# Designing a minibinder against a FabA/FabZ dehydratase

The surface to be covered is mostly small and greasy: a strand edge rich in alanine and valine beside a helix lined with more of the same. Charged and polar residues are scattered around it. The target is a beta-hydroxyacyl-(acyl-carrier-protein) dehydratase, FabA/FabZ, from Desulfocurvibacter africanus, an enzyme family of bacterial fatty acid synthesis.

Target sequence: MNRMRQEILAARLGEFGPLGEAYVGRFRFGHGFAGFAGHFPGYPLLPAVVQILVGQIVAEDLAQNETGAPLVAAAVEKAKFVREVRPGEEVLAECRRVMLKGCAGFEVRLSVNGEAASSFVLTAPQDAA

The binder was an 82-residue minibinder.

Starting design: GYDFDFKIDIEEGFLFDSEEVKNLSIEEKVAVITFLSELKELGEITEENLKLAKKLIKEVYKKSKEKREFAKEKMKLFGVKL

This is the structural model for those sequences.
Amino acid sequence: MNRMRQEILAARLGEFGPLGEAYVGRFRFGHGFAGFAGHFPGYPLLPAVVQILVGQIVAEDLAQNETGAPLVAAAVEKAKFVREVRPGEEVLAECRRVMLKGCAGFEVRLSVNGEAASSFVLTAPQDAA
Amino acid sequence: GYDFDFKIDIEEGFLFDSEEVKNLSIEEKVAVITFLSELKELGEITEENLKLAKKLIKEVYKKSKEKREFAKEKMKLFGVKL
Repeated sequence: MNRMRQEILAARLGEFGPLGEAYVGRFRFGHGFAGFAGHFPGYPLLPAVVQILVGQIVAEDLAQNETGAPLVAAAVEKAKFVREVRPGEEVLAECRRVMLKGCAGFEVRLSVNGEAASSFVLTAPQDAA
Repeated sequence: GYDFDFKIDIEEGFLFDSEEVKNLSIEEKVAVITFLSELKELGEITEENLKLAKKLIKEVYKKSKEKREFAKEKMKLFGVKL
């Protein structure tokens, strides 16, 4: 995933930062983005895996800027993918802190032109007893 | 669109709980196969997930006329033989 993380960062538009009660990043993935390879010939769509990684990247930046401590996301929960994301579309990734089943986490929503594309929750690891 | 109502472990790759996957509908299994195919295309699929994908693809092929062509395409991608 380190290679893909670098490709995603290269697709960033401007800097990450606060917008209202969310922390946001903006991205545009061109036709040459590596994540479209094989997905799908003649019909390129942004993979769900990449959308999750986008959320992780924004949440990590939020965590770093708030506490100086790195985020260690261990799981994805409540993932929904409701709109295709195509090359050239501007993606807004919104991240905010939440509690899920008593665990701290980050709620992430991706949208294109104000239309929801995906949502999911990133949760930190639970310490084992 | 599709969704996942259950936890996906991402610490060591994207790992699915095999017991939860067994109880999914055909449509949900297709969603899992699609997600695993994305991991494979990205070169990030684990051996455990590869094994799971092959099992699910065979199951979908066997159980669903509507998804048979989807399953055939995924068999080619994952190197599964009937």

Its first strand ran along the target's strand edge, where the backbones of Tyr2 and Phe4 hydrogen-bonded with the target's Phe81 and Ala79. The following loop continued the pattern, Ile8 pairing with Val76 and Ile10 with Ala74. The binder's second helix covered the target's helix, with Phe35 on Ala48, Val49 and Ile52, and Glu38 beside His39.

Every structure here, and every gain, loss or tie, was computed, not measured. Each variant was compared with the working design, which changed only when a variant was predicted to rank better.

## I10L, E38T and E44N

This variant changed the loop's Ile10, helix 2's Glu38 and the nearby loop's Glu44. It was predicted to rank far worse. In the working design, Ile10 packed on the target's Ala73 to Val76, Glu38 hydrogen-bonded to His39 and to the backbone of Ala48 and Val49, and Glu44 held the backbone of Met1. The model gave the variant no trustworthy placement, so its new contacts could not be read. Removing two negative charges at once may have weakened the polar anchoring.

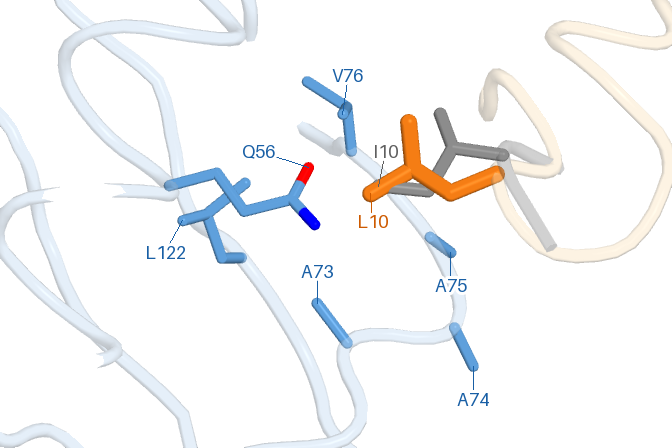
The I10L change, with the old side chain in gray, the new one in orange, and the target's Gln56, Ala73, Ala74, Ala75, Val76 and Leu122 in blue. These views use one predicted model apiece and draw its polar contacts as dashes; the text counts only contacts that most of the models share.

## E41S, L42E and E44D

Here the changes sat at the end of helix 2 and just beyond it. The prediction was a tie, and the working design stayed. Glu41 had packed on the target's Gly38, Leu42 on Val49 and Glu44 on Met1; all three replacements made only glancing contact. That thinning would suggest a cost, so the contacts don't explain the tie.

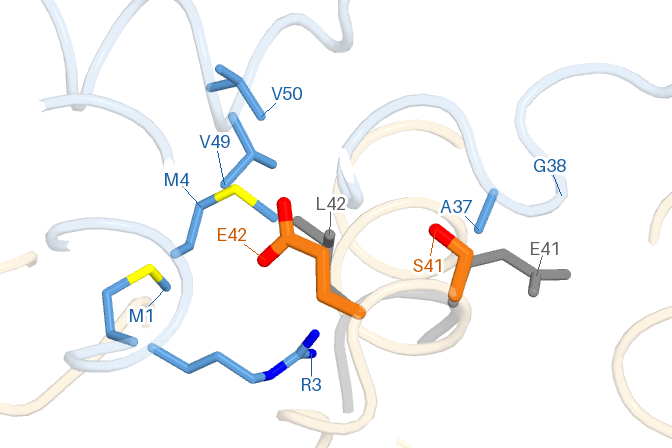
The L42E and E41S changes near the target's Met1, Arg3, Met4, Ala37, Gly38, Val49 and Val50.

## F4L and K7R

One change fell in strand 1, the other in the loop after it. Together they were computed to be favorable, and both were carried forward. Leu4 kept the backbone hydrogen bond with the target's Ala79 but gave up Phe4's packing on Phe81. Arg7 still packed on Ala75 and Glu77, and added a salt bridge with Glu77. That pairing of opposite charges probably helped, though the two changes were not separated.

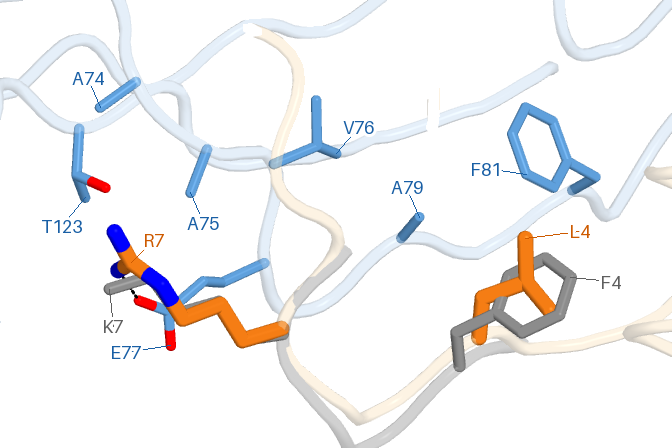
The K7R and F4L changes beside the target's Ala74, Ala75, Val76, Glu77, Ala79, Phe81 and Thr123.

## Y2F, T34Y and E41H

These changes touched strand 1 and two places on helix 2. The result was a predicted gain, and all three joined the working design. Phe2 kept its backbone bond and packing with the target's Phe81 and also reached Ala48. Position 34 had made no steady contact as threonine; as tyrosine it packed on Phe40. His41 brushed the same residues as Glu41. The added aromatic contact was a likely contributor.

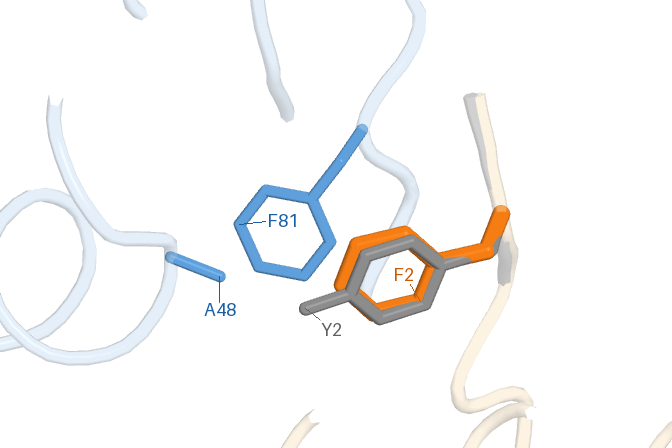
The Y2F change beside the target's Ala48 and Phe81.

## F2Y, F35I and E44Q

This variant put tyrosine back at position 2, trimmed the aromatic ring at 35 and neutralized 44. It was predicted to rank worse. Tyr2 lost the contact with the target's Ala48, Ile35 only grazed Ala48 and Val49 where Phe35 had packed firmly, and Gln44 lost the hydrogen bond to Met1's backbone. Leu4 gained packing on Ala79. The smaller side chain at 35 plausibly left the greasy patch less well covered.

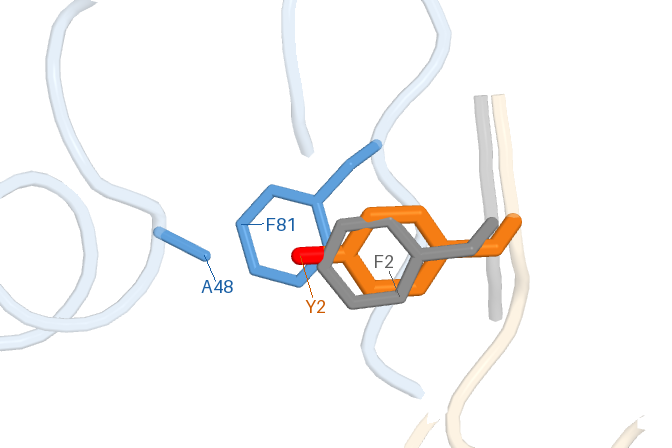
The F2Y change beside the target's Ala48 and Phe81.

## I8Q, D9I and F35L

Two neighboring loop residues changed along with Phe35. The variant was computed to be strongly unfavorable. Gln8 lost the backbone hydrogen bond with the target's Val76, Ile9 touched little, and Leu35 kept Val49 but not Ala48 or Ile52. Arg7's salt bridge with Glu77 disappeared as well. A polar glutamine was probably a poor match for this hydrophobic edge.

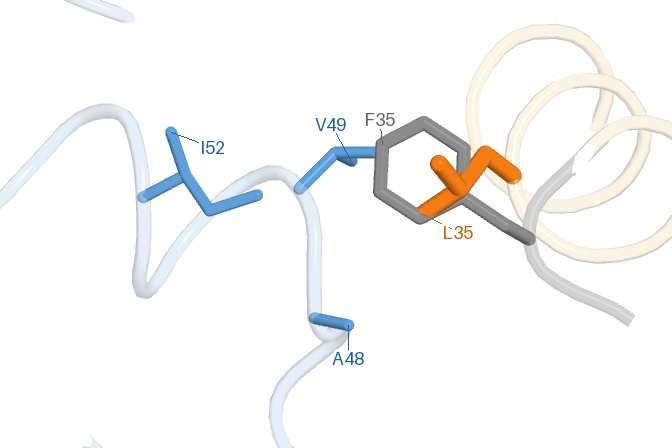
The F35L change beside the target's Ala48, Val49 and Ile52.

## F2A, L39A and E44Y

Two hydrophobic residues shrank to alanine, and Glu44 became aromatic. A large predicted loss followed. Ala2 had no steady contact with the target, and Ala39, on helix 2, barely met Val49, where Leu39 had packed. Tyr44 gave up Met1 for Asn2, with a hydrogen bond, and Leu53. Those new contacts evidently didn't compensate, perhaps because alanine is too small to fill the space left at 2 and 39.

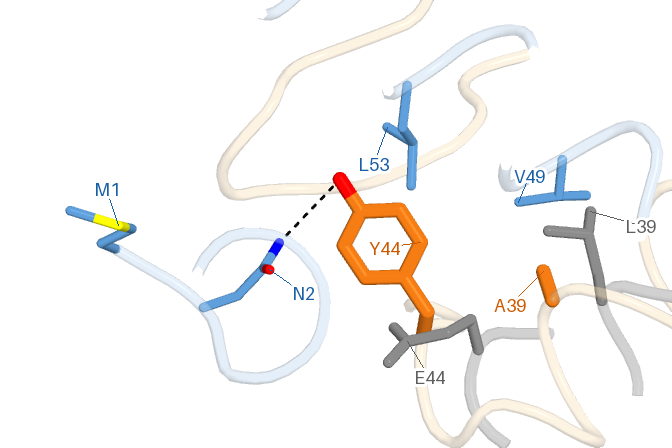
The E44Y and L39A changes near the target's Met1, Asn2, Val49 and Leu53.

## L4V, R7M and L42V

The strand, the loop and helix 2 each received a different hydrophobic residue. This variant was predicted to rank far worse. Val4 kept its backbone bond with the target's Ala79, and Met7 still packed on Ala75 and Glu77 but, being uncharged, had no salt bridge. Val42 moved from Gly35 and Val49 to Met4 and Pro47. His41 gained hydrogen bonds to the backbone of Gly35 and Ala37, which did not rescue the result. Losing Arg7's charge is one plausible reason.

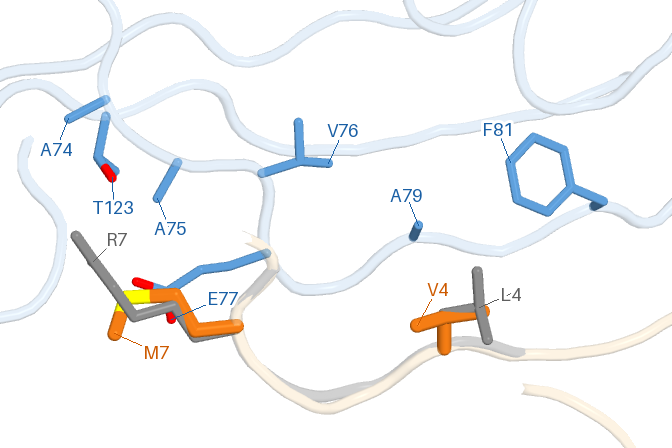
The R7M and L4V changes beside the target's Ala74, Ala75, Val76, Glu77, Ala79, Phe81 and Thr123.

## D3R, L4F and E38M

Here a strand charge was reversed, phenylalanine returned at 4, and Glu38 became hydrophobic. The predicted loss was again large. Arg3 stayed against the target's Lys80, now with like charge, while Phe4 added packing on Ala79. Met38 packed on Pro47, Ala48 and Val49 but lost every hydrogen bond Glu38 had made, including the one to His39. Since methionine cannot replace those polar contacts, this was a likely part of the cost.

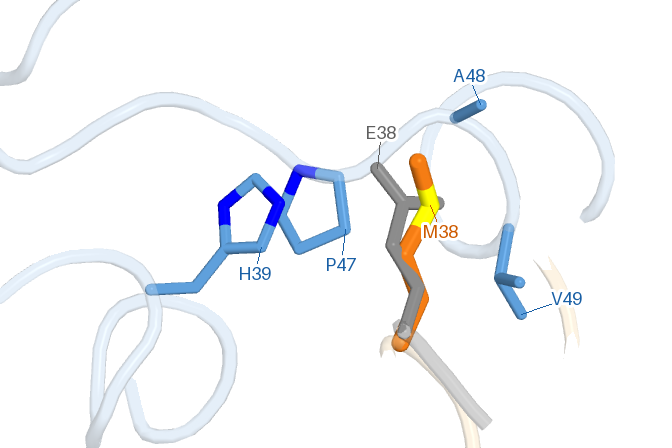
The E38M change beside the target's His39, Pro47, Ala48 and Val49.

## I10N and L42A

This pair made the central loop residue polar and cut back a helix 2 leucine. It was computed to be far less favorable. Ile10 had packed on the target's Gln56 and Ala73 to Val76, and Leu42 on Gly35 and Val49. No reliable placement emerged for the variant. Asparagine's polarity probably suited the greasy pocket around 10 badly.

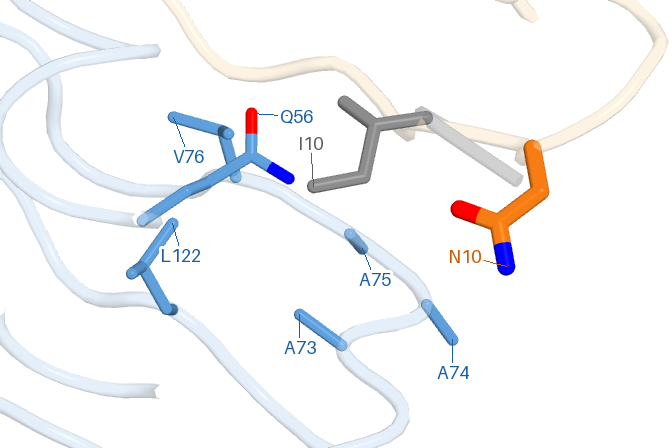
The I10N change, with the variant laid onto the earlier design's pose, near the target's Gln56, Ala73, Ala74, Ala75, Val76 and Leu122.

## Y34T, E38R and E44L

All three changes lay on or just after helix 2. Predicted rank fell far below the working design. Thr34 lost the target's Phe40. Arg38 kept packing on His39 and Pro47, but its only hydrogen bond was to the backbone of Ala37. Leu44 still packed on Met1 without the hydrogen bond. Swapping negative for positive charge at 38 may have undone the polar network there.

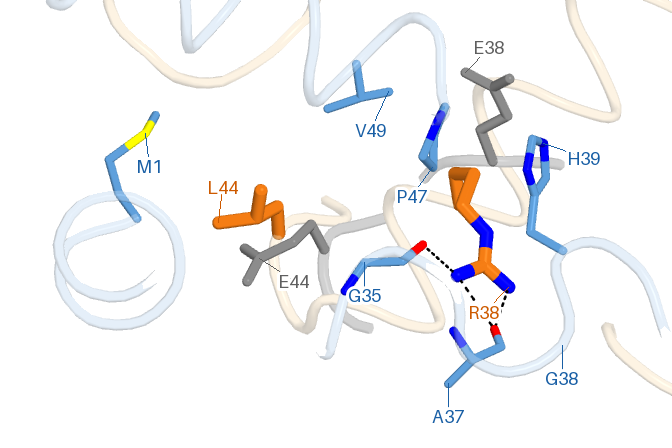
The E38R and E44L changes near the target's Met1, Gly35, Ala37, Gly38, His39, Pro47 and Val49.

## I8V and Y34F

Both were modest trims, one in the loop and one on helix 2. Even so, the variant was predicted to rank worse. Val8 retained the backbone bond with the target's Val76, and Phe34 still packed on Phe40. The listed contacts did not change, so they don't explain the loss.

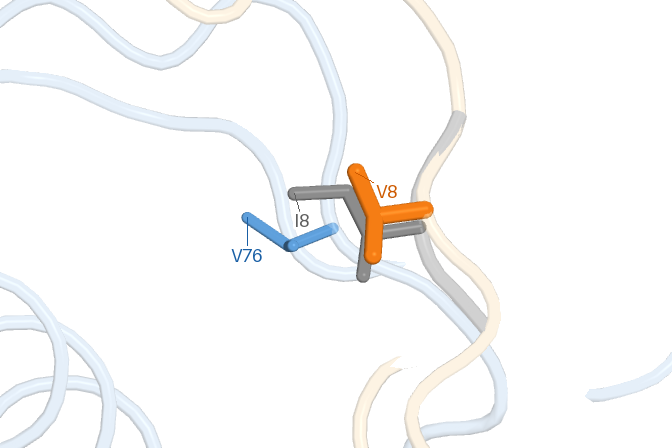
The I8V change beside the target's Val76.

## E11M, F14Y, L15G and K67Y

Three changes clustered in the first loop, and the fourth lay in a distant one. Together they brought a predicted gain, and all four were carried forward. Met11 kept the target's Ala74 and added Pro125. Tyr14 let go of Ile52 but held Met1 and Val49 and gained a hydrogen bond to Gln56. Positions 15 and 67 made no steady contact before or after, and Leu42 lost its packing. Tyrosine's mix of aromatic and polar character may have helped at 14.

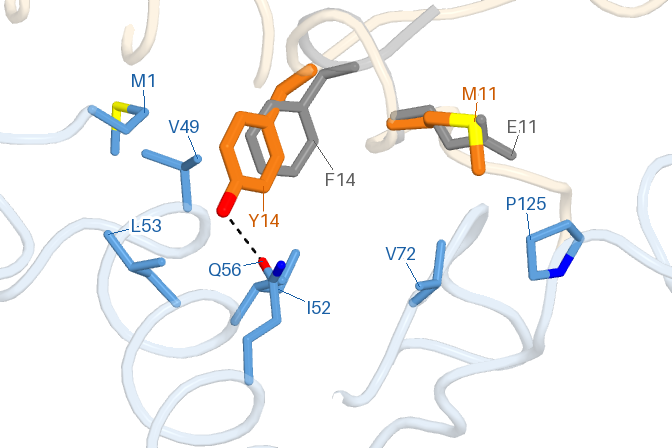
The F14Y and E11M changes near the target's Met1, Val49, Ile52, Leu53, Gln56, Val72 and Pro125.

## E12K, E28Q and K55E

These changes altered charge at three places away from the interface. The variant was computed to be favorable, and all three entered the working design. None of the residues touched the target before or after. Leu42 regained Gly35 and Met11 lost Pro125, small shifts that don't account for the gain.

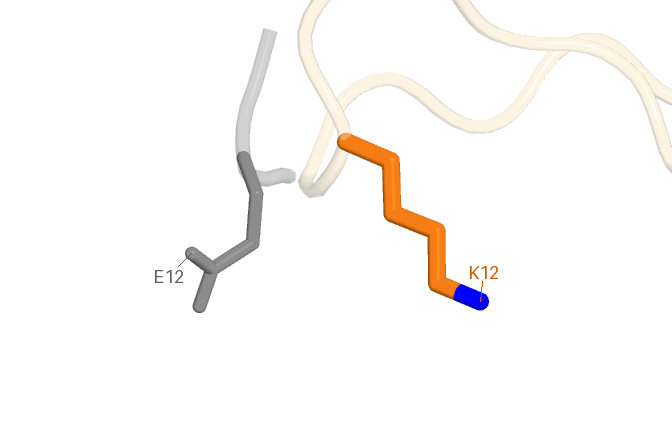
The E12K change, with no target residue close enough to be drawn.

## R7L and E38M

This variant replaced a positive and a negative residue with hydrophobic ones. It brought a large predicted loss. Arg7 had bridged to the target's Glu77, and Glu38 had bonded to His39 and the backbone of Ala48 and Val49. The model found no dependable placement for the variant. Neither new side chain can carry a charge, which likely mattered.

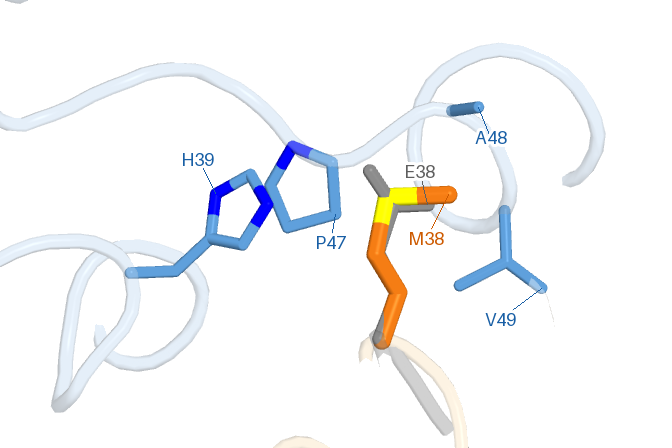
The E38M change, with the variant laid onto the earlier design's pose, beside the target's His39, Pro47, Ala48 and Val49.

## L4Y, I10L and M11E

The strand gained a large aromatic, Ile10 became leucine, and glutamate returned at 11. The variant ranked worse by prediction. Tyr4 added packing on the target's Ala79 and Phe81, but Phe2 lost its own packing on Phe81. Leu10 and Glu11 kept the contacts of their predecessors. The bulkier Tyr4 perhaps displaced Phe2 without adding net benefit.

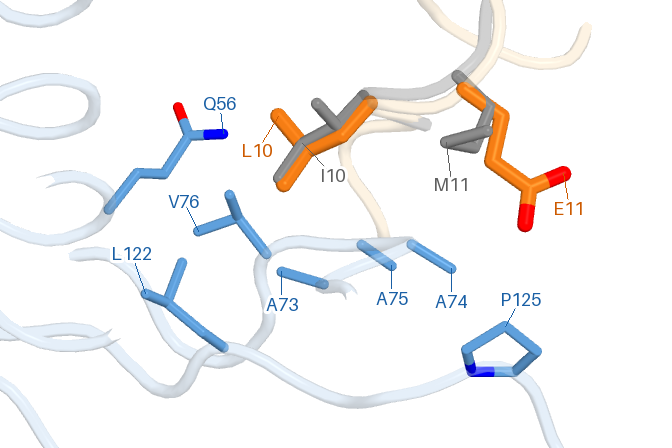
The I10L and M11E changes near the target's Gln56, Ala73, Ala74, Ala75, Val76, Leu122 and Pro125.

## M11L and Y14N

Two loop residues changed. The variant was predicted to rank far worse. Leu11 left the target's Ala74 for Ile52 and Gln56, and Asn14 made no steady contact, giving up Met1, Val49 and the bond to Gln56. Arg7, Ile8 and Ile10 each lost some packing too. Asparagine, small and without a ring, probably could not stand in for tyrosine.

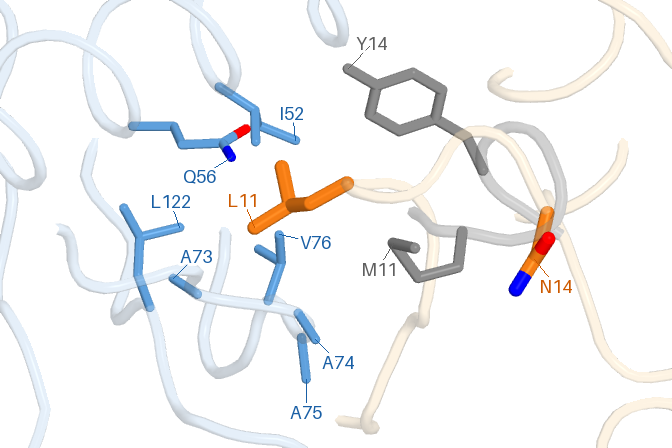
The M11L and Y14N changes, with the old binder laid onto the new pose, near the target's Ile52, Gln56, Ala73, Ala74, Ala75, Val76 and Leu122.

## I10L, Y34I and E38D

The last variant changed one loop residue and two on helix 2. It was computed to be unfavorable, though not drastically so. Leu10 matched Ile10's contacts. Ile34 lost the target's Phe40. Asp38 kept His39 and the backbone of Ala48 but lost the bond to Val49's backbone, in keeping with its shorter side chain.

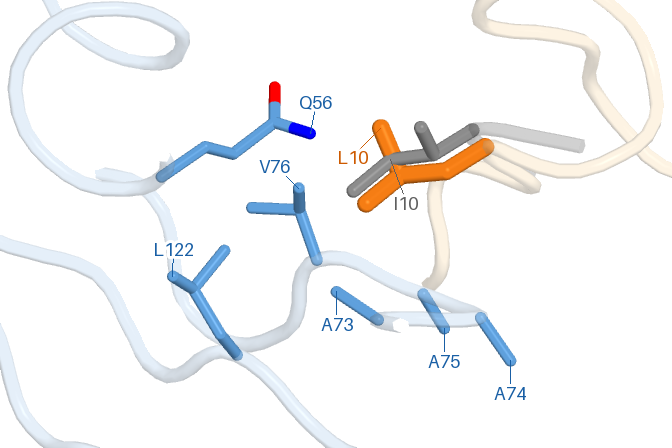
The I10L change near the target's Gln56, Ala73, Ala74, Ala75, Val76 and Leu122.

## The design that came out ahead

The best design was therefore the one that took in E12K, E28Q and K55E, on top of Y2F, F4L, K7R, E11M, F14Y, L15G, T34Y, E41H and K67Y. It was predicted to rank far better than the start.

Final design: GFDLDFRIDIMKGYGFDSEEVKNLSIEQKVAVIYFLSELKHLGEITEENLKLAKELIKEVYKKSKEYREFAKEKMKLFGVKL

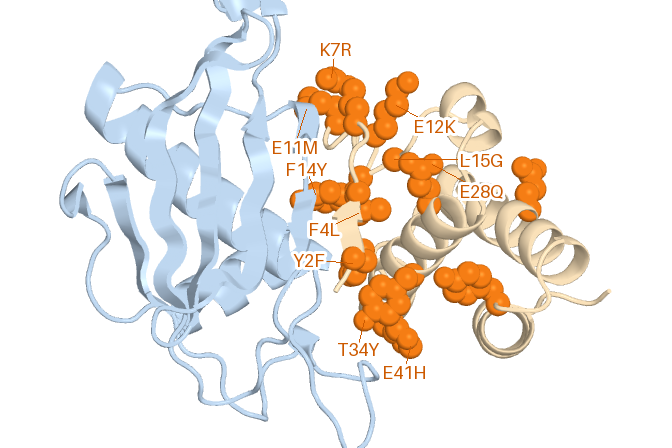
The whole final complex, with the target in pale blue, the binder in pale orange, and the side chains that differ from the start as orange spheres.

## What this target wants from a binder

Because changes always came in groups, these lessons are what the predictions favor, not proven effects of single residues.

Along the strand edge, they favored phenylalanine at 2, leucine at 4 and isoleucine at 8 and 10, with the backbone pairing to the target's Phe81, Ala79, Val76 and Ala74 intact. More packing at 4 was not enough: phenylalanine and tyrosine there both appeared in losing variants. Leucine at 10 also appeared only in losing variants, even where its contacts matched isoleucine's.

On helix 2, they favored large hydrophobic residues facing the target's helix, phenylalanine at 35 and leucine at 39, and tyrosine at 34 against Phe40. Position 42 remained unclear, since glutamate there came with a tie while valine and alanine came with large losses.

Charge was favored where it had a partner: arginine at 7 for Glu77, and glutamate at 38 for His39 and the nearby backbone. Every replacement at 38 came with a loss, the smallest with aspartate. Glutamate at 44 looked useful for Met1's backbone, with aspartate the only substitute seen in a tie. In the first loop, methionine at 11 and tyrosine at 14 were favored.

The things to avoid, then, are polar residues at 8 and 10, shrunken side chains at 2, 35 and 39, and uncharged ones at 7 and 38. Changes far from the interface can also shift the prediction, for reasons the contacts do not show.